The binder covers a largely helical surface of the Fe-S metabolism associated domain protein from Microbacteriaceae, where a hydrophobic patch is bordered by loops and charged side chains. The binder is an antibody Fv. Its structures and all effects on binding come from a structure prediction model, so they are plausible estimates rather than measurements.

Target sequence: MEECQSPVFMFVEVVDGDVHVHAQAPAEAPTSRGFASILAQGLEGLPAEEVLAVPDDYPSTIGLDAAVSPLRMRGMTAMLGRVKRQVRERLAG

Starting design: VH: EVQLVESGGGLVQPGGSLRLSCAASGYTSSIYKLNWVRQAPGKGLEWVGWIKTYRGETTYAADFKRRFTFSLDTSKSTAYLQMNSLRAEDTAVYYCAKMPMFPVSDPTVEFVWGQGTLVTVSS VL: DIQMTQSPSSLSASVGDRVTITCSASQDISFVLNWYQQKPGKAPKVLIYFATTLESGVPSRFSGSGSGTDFTLTISSLQPEDFATYYCQQLLDLPPTFGQGTKVEIK

Predicted structure:
């Protein structure tokens, strides 16, 4: 059974083809807050197609698996997936 | 073999202006944040701001908003720092740097600093 | 702005010593902290990013730990080439502030 997804609230907008990321994380989820900040700061203002081109396993590709637990890695991967899903939804609607 | 090279430093009088350049080479992506960081002689590092290479959006540390302006010449892969109304306390080595937190389309974290260029503000 | 306070401001140690440098943030910065080494006349060089991840090519005697507000850089066995100033930097919030630096001098 996988642990619940991160308690991070994430809302994504696509405005004129550019992605805007809004994230709120509770104080009790410091790893989730850290990665949400990395995503928000890193993806903010990028073209939607560049955001969708980020590998789904990006946290692993930058070596975070050496720094954080496997459970936290799954949570971070899920947060990126949530952002990309919202981008696709905004582009479709 | 990613490189950043600063130039344009020199001696300038208080109240004067100076434009620094940061030439980029060796990158496979044209989308990143280019940071400016300065270091006064014998002092620590101070973040000045960044410019995003995609749309040219800028963010400045509060102390520099009114006097410093970032710009890009994408045809030359060069960023500029225009400094106006210079003061003695602006004397520092100025670095441009890529300090990625989440590099797009790059599976490796890539930290790149230029060698720095010295600005001396003195009467 | 998030204040980053390093301790000590300077230290002297012998080759082979274990050295620890601390960095405290004025508010929770999660794991979003880098460590840099700077030698005189040179640009800073990243050692550790995201509090604990060792940059490629950095010797394994360097390690980072901590999260939240308190972070530590450790050099397990100090070498002559480790004479330098070390800086932490938080990157959770703008502006991404640096600590004031810790100068390591070798006896």
């Amino acid at each position: 059974m996988e642990e619940c997804q991160s308690p991070v609230f994430m809302f994504v907008e696509v405005v004129d083809g550019d992605v805007h990321v809004h994230a709120q994380a509770p104080a009790e989820a410091p790893t989730s807050r850290g990665f949400a900040s990395i995503l928000a700061q890193g993806l903010e203002g990028l073209p939607a197609e560049e955001v969708l081109a980020v590998p789904d396993d990006y946290p692993s590709t930058i070596g975070l698996d050496a720094a954080v637990s496997p459970l936290r890695m799954r949570g971070m991967t899920a947060m990126l997936g949530r952002v990309k899903r919202q981008v696709r939804e905004r582009l479709a609607g | 073999e990613v490189q950043l090279v600063e130039s344009g430093g020199g001696l300038v009088q208080p109240g004067g202006s100076l434009r620094l350049s940061c030439a980029a080479s060796g990158y496979t992506s044209s989308i990143y944040k280019l940071n400016w960081v300065r270091q006064a002689p014998g002092k620590g590092l101070e973040w000045v701001g960044w410019i995003k290479t995609y749309r040219g959006e800028t963010t400045y540390a509060a102390d520099f908003k009114r006097r410093f302006t970032f710009s890009l010449d994408t045809s030359k892969s060069t960023a500029y720092l225009q400094m106006n109304s210079l003061r003695a306390e602006d004397t520092a080595v100025y670095y441009c740097a890529k300090m990625p937190m989440f590099p797009v389309s790059d599976p490796t974290v890539e930290f790149v600093w230029g060698q720095g260029t010295l600005v001396t503000v003195s009467s | 702005d998030i204040q980053m306070t390093q301790s000590p401001s300077s230290l002297s140690a012998s080759v082979g010593d274990r050295v620890t440098i601390t960095c405290s943030a004025s508010q929770d910065i999660s794991f979003v902290l880098n460590w840099y080494q700077q030698k005189p006349g040179k640009a800073p060089k990243v050692l550790i990013y995201f509090a604990t991840t060792l940059e490629s090519g950095v010797p394994s005697r360097f390690s980072g730990s901590g999260s939240g507000t308190d972070f530590t850089l450790t050099i397990s066995s100090l070498q002559p080439e480790d004479f330098a100033t070390y800086y932490c930097q938080q990157l959770l919030d703008l502006p991404p502030t640096f600590g004031q630096g810790t100068k390591v001098e070798i006896k």

Numbering is sequential along each chain, not by an antibody scheme. Binder residues are marked heavy or light, and all others belong to the target. At the start, CDR-H3 lays heavy F102 in the hydrophobic patch around I38 and Y58, while CDR-H2 reaches the acidic D18. The light chain follows the helical stretch from P30 to Q41 and also meets I62 and L64. Each step modifies the incumbent, the best design so far, and its substitutions are carried forward only if they improve on it.

Step 1. With heavy K to A at position 33 and heavy F to L at position 102, the binder is expected to bind less tightly. Alanine loses the hydrogen bond from heavy K33 to the Q41 backbone. Leucine keeps the phenylalanine's contacts with G42, L43 and Y58 but no longer reaches I38, L39 or V54. Either loss could account for the decline.

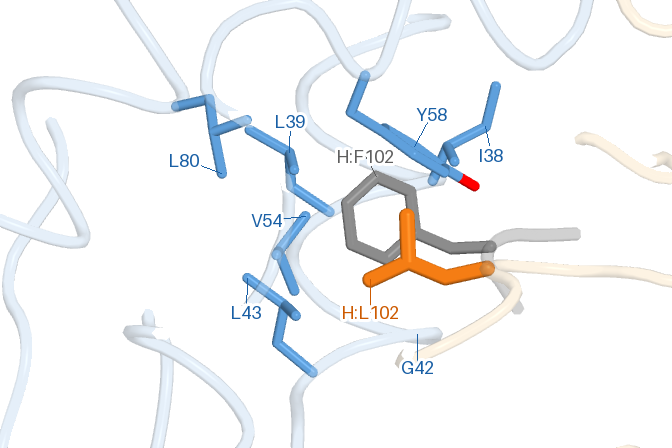
Heavy F to L at position 102, with the old side chain gray, the new one orange, and target residues including I38, L43 and Y58 blue. Only one of the repeated predictions is pictured each time, with dashes for its possible hydrogen bonds; the text counts only contacts that most of the models share.

Step 2. Predicted affinity following heavy I to V at position 31 turns out lower. This CDR-H1 residue moves from P47 and E50 to L46 and P47, and elsewhere heavy V109 leaves I62 and light F50 leaves L64. Valine is shorter by a carbon, and its failure to reach E50 may contribute.

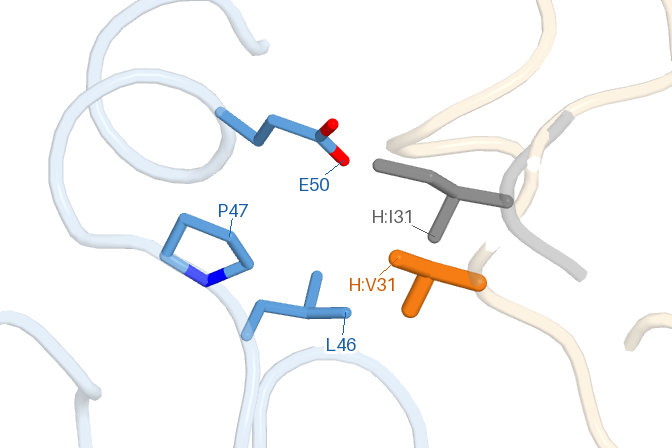
Heavy I to V at position 31, beside target L46, P47 and E50.

Step 3. Applied to the incumbent, heavy P to V at position 103 with light L to Q at position 92 is predicted to be binding-neutral. In CDR-H3, valine only grazes Y58, against which the proline rests. In CDR-L3, glutamine gives up the leucine's packing against S37 but retains the backbone hydrogen bonds to S37 and Q41. Neither substitution is kept.

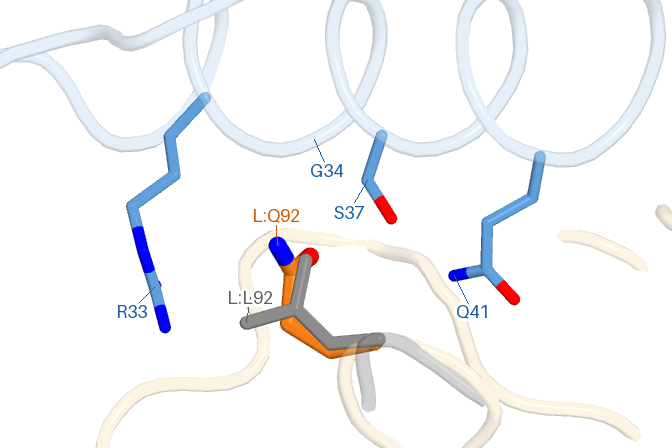
Light L to Q at position 92, beside target S37 and Q41.

Step 4. Against the target, the form with light L to T at position 92 is modelled to perform on a par with the incumbent. Packing against S37 again disappears while the hydrogen bonds to S37 and Q41 persist. Those bonds use the binder's main chain, which probably explains why a small polar side chain can stand in for leucine.

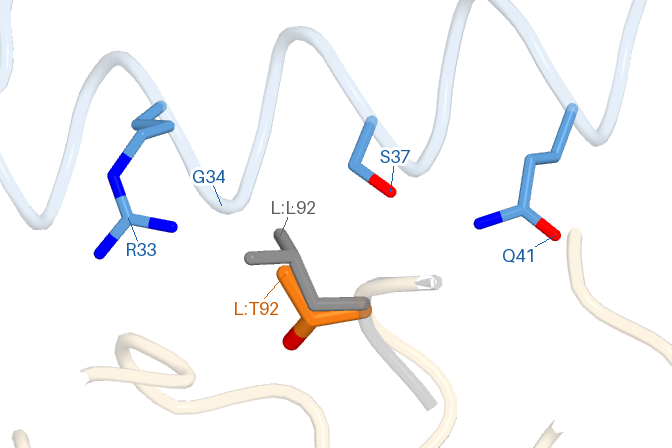
Light L to T at position 92, with target R33, G34, S37 and Q41.

Step 5. Combining heavy I to F at position 31, heavy F to W at position 102 and light F to M at position 31 yields a binder predicted to grip the target just as firmly as the incumbent. Heavy F31 adds L46 to the contacts with P47 and E50. Heavy W102 holds I38, L39 and Y58, exchanging G42, L43 and V54 for P59 and M76. Light M31 abandons the ring's contacts with T31, G34, F35 and I38 and only brushes V68. Gains and losses may cancel.

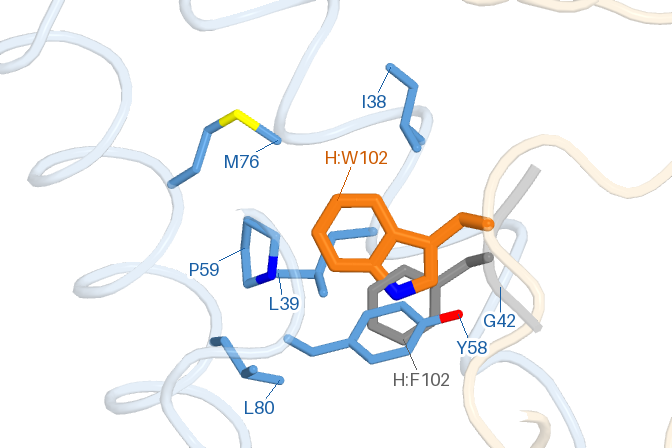
Heavy F to W at position 102, among target I38, L39, Y58, P59 and M76.

Step 6. With heavy P to R at position 103, the binder is expected to bind less tightly. Contact with Y58 gives way to a faint touch on G42, and the binder shifts, separating heavy I31 from P47 and E50 and heavy K33 from Q41. Since valine is tolerated here in step 3, arginine's length and charge beside a hydrophobic patch are likelier causes than the loss of proline itself.

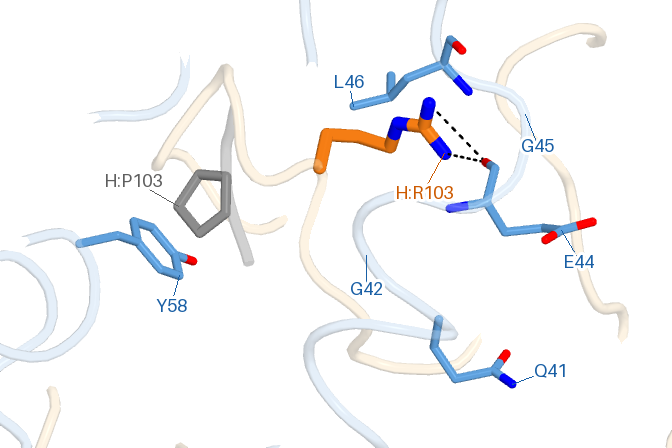
Heavy P to R at position 103, near target G42, L46 and Y58.

Step 7. Computed affinity following heavy R to L at position 55 and light L to I at position 92 turns out far lower. The complex can no longer be placed reliably, so the new contacts are unknown. Leucine cannot form the salt bridge that heavy R55 makes from CDR-H2 to D18. That is the more plausible cause, given the earlier tolerance at light position 92, although the substitutions are not tested separately.

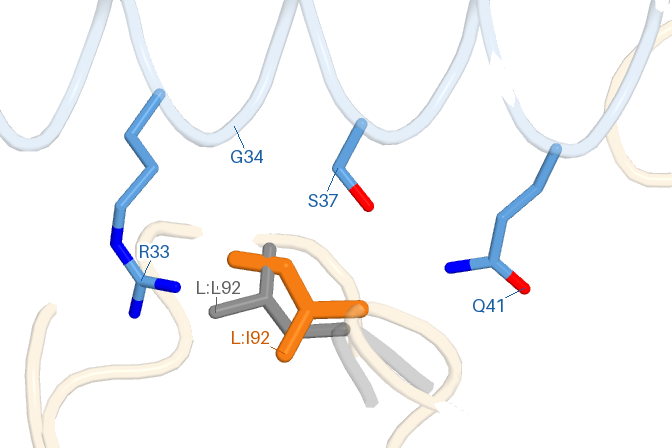
Light L to I at position 92, shown with target S37 and Q41.

Step 8. Applied to the incumbent, light T to I at position 52 with light L to T at position 92 is binding-neutral in the prediction. In CDR-L2, isoleucine turns a marginal contact with A67 into packing against A66 and A67, while light T92 preserves the backbone bonds to S37 and Q41. The added contact brings no net benefit, perhaps because heavy V109 also leaves I62.

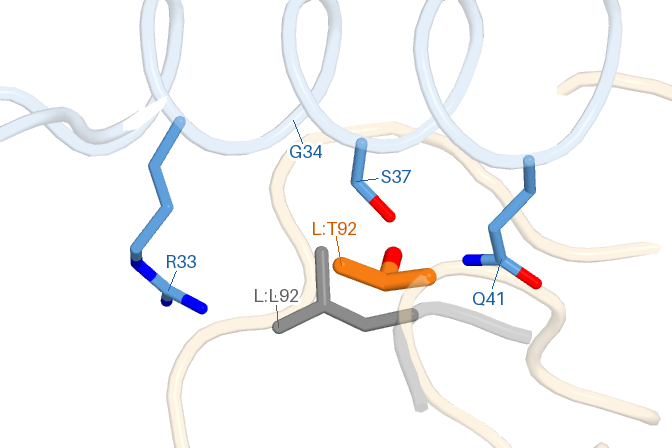
Light L to T at position 92, next to target R33, S37 and Q41.

Step 9. The form with heavy K to N at position 52 is predicted to perform worse against the target than the incumbent. This CDR-H2 lysine donates a hydrogen bond to the E44 backbone, whereas asparagine, apparently too short, only skims E44 and G45. Nearby, heavy Y54 also loses its hydrogen bond to D18.

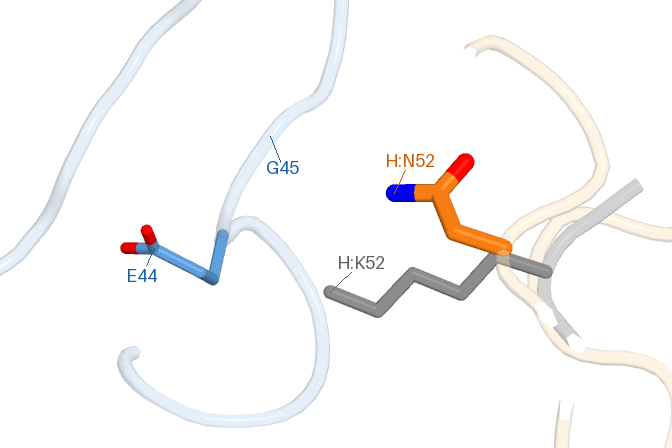
Heavy K to N at position 52, beside target E44 and G45.

Step 10. Pairing heavy Y to G at position 54 with heavy V to Y at position 104 yields a binder expected to grip far less firmly than the incumbent. Glycine removes both the hydrogen bond to D18 and the ring that lies against D18 and P47. Heavy Y104 meets V54, P55 and Y58, where valine meets L46 and V54. The binder repositions, and heavy K52 loses its bond to E44. A missing CDR-H2 anchor, extra bulk in CDR-H3, or both may be responsible.

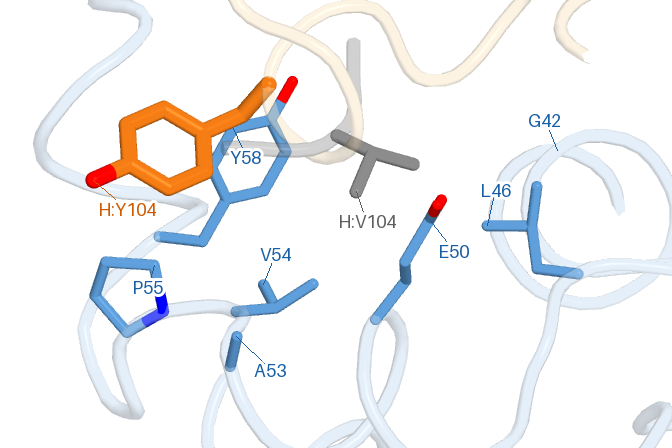
Heavy V to Y at position 104, among target L46, V54, P55 and Y58.

Step 11. With heavy I to K at position 31, heavy M to Y at position 101 and light F to T at position 31, the binder is expected to bind much less tightly. Heavy K31 gains a salt bridge to E50, but heavy Y101 moves from I38 and Q41 to G42 and L46, and light T31 loses the ring's seat on T31, G34, F35 and I38. In the altered pose, heavy F102 also leaves I38 and heavy E57 approaches the like-charged E44. The new ion pair apparently cannot offset these changes.

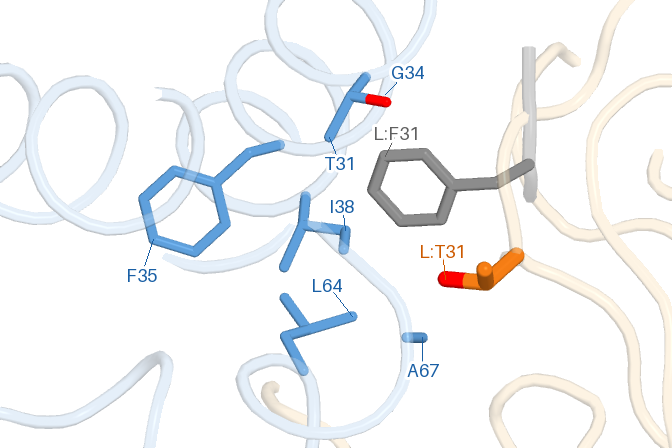
Light F to T at position 31, with target T31, G34, F35 and I38.

Step 12. Predicted affinity following light T to I at position 53 turns out higher. The CDR-L2 threonine makes only glancing contact with G63 and A67, whereas isoleucine settles against G63 and L64. A larger, nonpolar side chain probably suits this edge of the patch, where glycine allows a close approach and leucine offers a hydrophobic partner. This design becomes the incumbent.

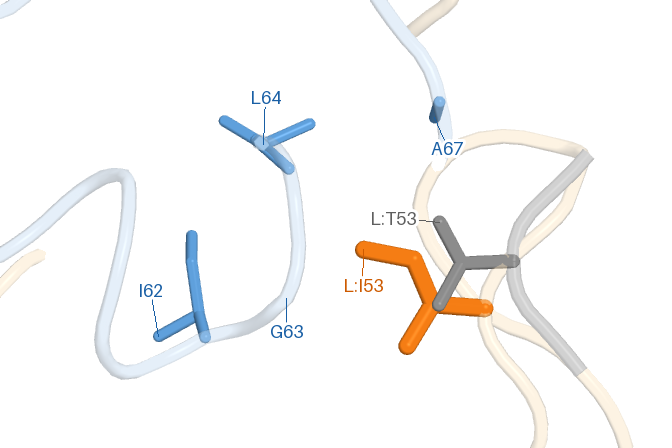
Light T to I at position 53, beside target I62, G63, L64 and A67.

Step 13. Applied to the new incumbent, heavy R to K at position 55, heavy F to R at position 102 and light S to N at position 30 strongly disfavor predicted binding. Heavy K55 preserves the salt bridge to D18. Heavy R102 trades packing against I38 and G42 for a backbone hydrogen bond to Y58, and light N30 trades a bond to the P30 backbone for contact with G34. A charge in the hydrophobic patch is the leading suspect, though it is not isolated.

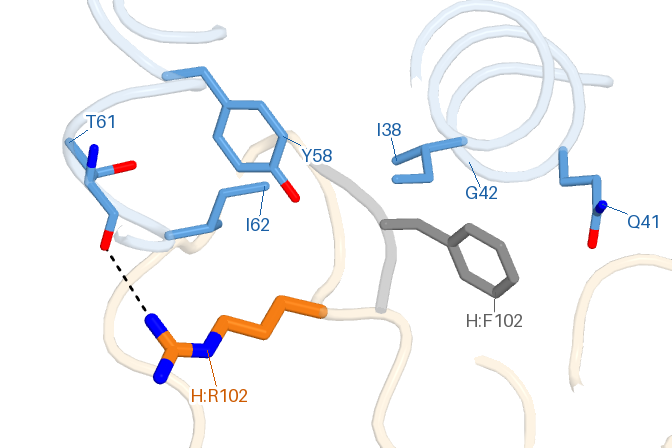
Heavy F to R at position 102, among target I38, G42 and Y58.

Step 14. The form with light D to V at position 28, light Y to F at position 49 and light L to E at position 91 is computed to perform on a par with the incumbent. Light V28 loses the salt bridge and backbone hydrogen bond to R33. In the framework, light F49 lacks the hydroxyl that bonds to the I62 backbone, while light E91 keeps its main-chain bond to Q41. The contacts do not explain why these losses carry no net cost.

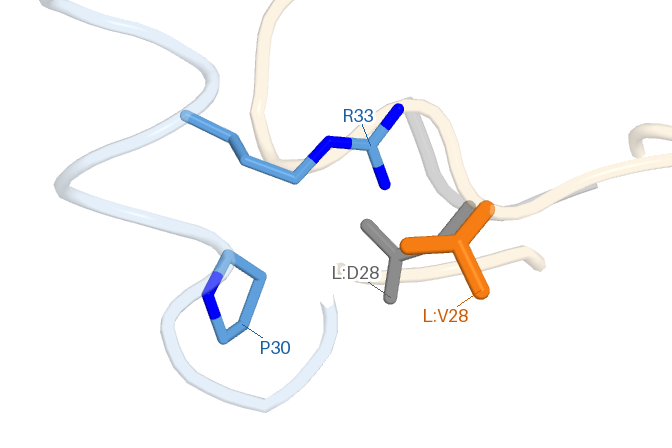
Light D to V at position 28, near target P30 and R33.

Step 15. Heavy V to G at position 104 with light F to Y at position 50 yields a binder predicted to grip more firmly than the incumbent. By now heavy V104 has no persistent target contact, and glycine only skirts Y58, T61 and I62. Its neighbors rearrange, possibly through added flexibility: heavy M101 reaches L46, heavy S105 meets Y58, and heavy P103 swaps packing against Y58 for a backbone hydrogen bond. Light Y50 retains I38 and I62 but not L64. Both substitutions are carried forward, with their separate contributions unresolved.

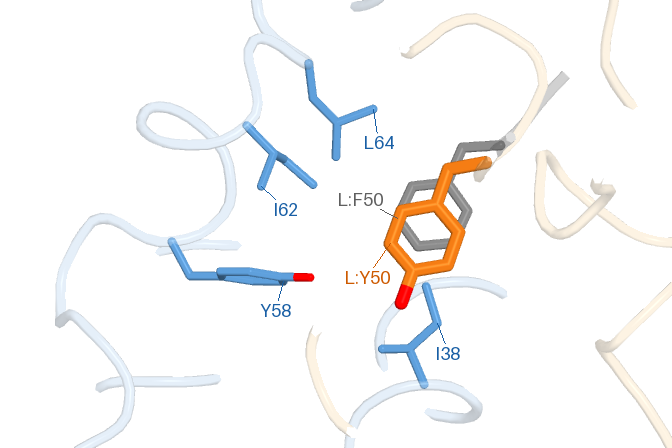
Light F to Y at position 50, with target I38, Y58, I62 and L64.

Step 16. With heavy Y to K at position 54, the binder is expected to bind less tightly. Lysine forms a salt bridge with D18 in place of the tyrosine's hydrogen bond but does not cover P47. Heavy K52 loses its bond to E44, and heavy Y32 takes over from heavy I31 at P47 and E50. As in step 10, the ring may help position the surrounding loops, a role that complementary charge does not fill.

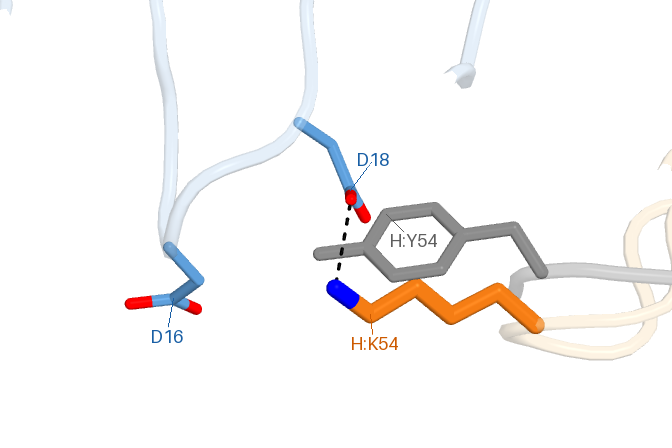
Heavy Y to K at position 54, near target D16 and D18, with the old binder laid onto the new pose.

Step 17. Modelled affinity following light D to L at position 28, light I to L at position 53 and light D to N at position 93 turns out lower. Light L28 releases R33, light L53 keeps I62 and L64 but loses G63, and light N93 drops a tenuous contact with Q41. Because losing the R33 salt bridge is tolerated in step 14, side-chain shape at light position 53 may matter, but the cause remains uncertain.

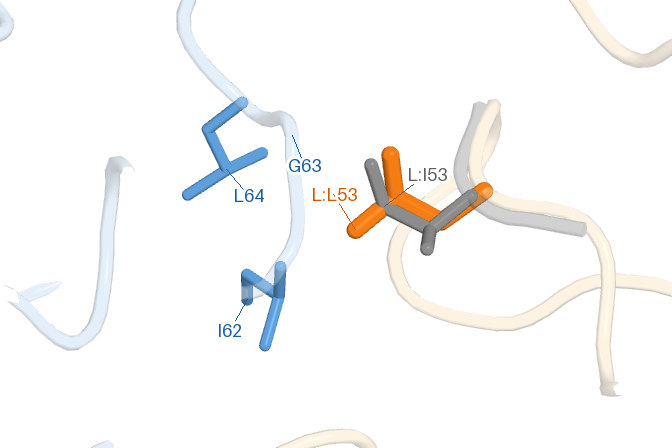
Light I to L at position 53, beside target I62, G63 and L64.

Step 18. Applied to the incumbent, heavy I to T at position 31, heavy P to F at position 100 and light L to F at position 91 are predicted to favor binding. Heavy T31 keeps E50 but not P47, light F91 keeps the backbone bond to Q41, and heavy position 100 has no lasting target contact before or after. The benefit may therefore be indirect: heavy K33 bonds to the G42 backbone, heavy M101 moves from L46 to I62, and heavy F102 exchanges L39 and L43 for Q41. All three are kept, and none can be credited alone.

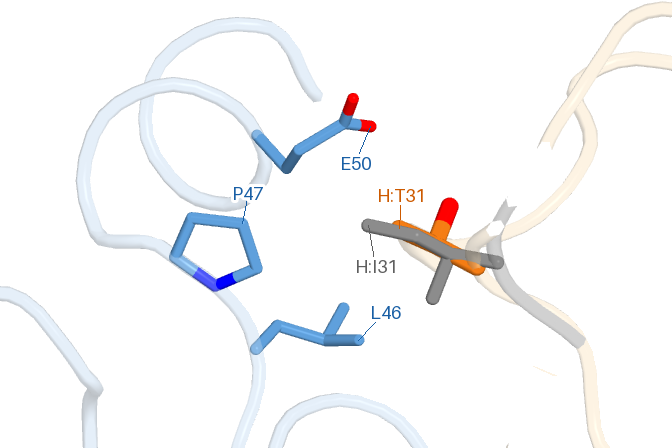
Heavy I to T at position 31, beside target L46, P47 and E50.

The design from step 18 is the best overall, with a confidently modelled interface and far better predicted binding than the start. It carries heavy T31, heavy F100 and heavy G104, together with light Y50, light I53 and light F91.

Final design: VH: EVQLVESGGGLVQPGGSLRLSCAASGYTSSTYKLNWVRQAPGKGLEWVGWIKTYRGETTYAADFKRRFTFSLDTSKSTAYLQMNSLRAEDTAVYYCAKMFMFPGSDPTVEFVWGQGTLVTVSS VL: DIQMTQSPSSLSASVGDRVTITCSASQDISFVLNWYQQKPGKAPKVLIYYATILESGVPSRFSGSGSGTDFTLTISSLQPEDFATYYCQQFLDLPPTFGQGTKVEIK

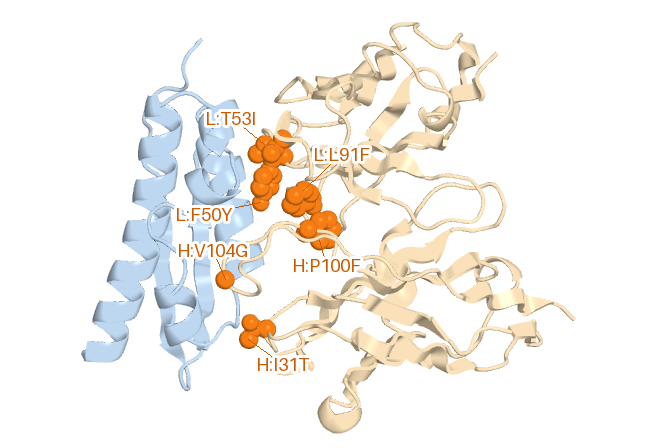
The final complex, with the target pale blue, the binder pale orange, and side chains that differ from the start as orange spheres.

The predictions favor a binder that covers the hydrophobic patch with nonpolar and aromatic side chains. In the final design, heavy F102 lies against I38, Q41 and G42, and heavy P103 occupies the site lined by I38, L39, G42, L43, V54 and Y58, with glycine following it in the loop. Light F31 and light Y50 add rings around I38 and L64. Isoleucine at light position 53, against G63 and L64, is the only gain traced to a single substitution.

Around the patch, the predictions favor long basic side chains at heavy positions 52 and 55, for the E44 backbone and D18 respectively, tyrosine at heavy position 54, and a residue at heavy position 31 that reaches E50. Light positions 91 and 92 bond to Q41 through their backbones and accept varied side chains. The changes to avoid are arginine at heavy positions 102 or 103 and removal of the CDR-H2 anchors. A new salt bridge is not expected to help when it comes at the expense of established packing.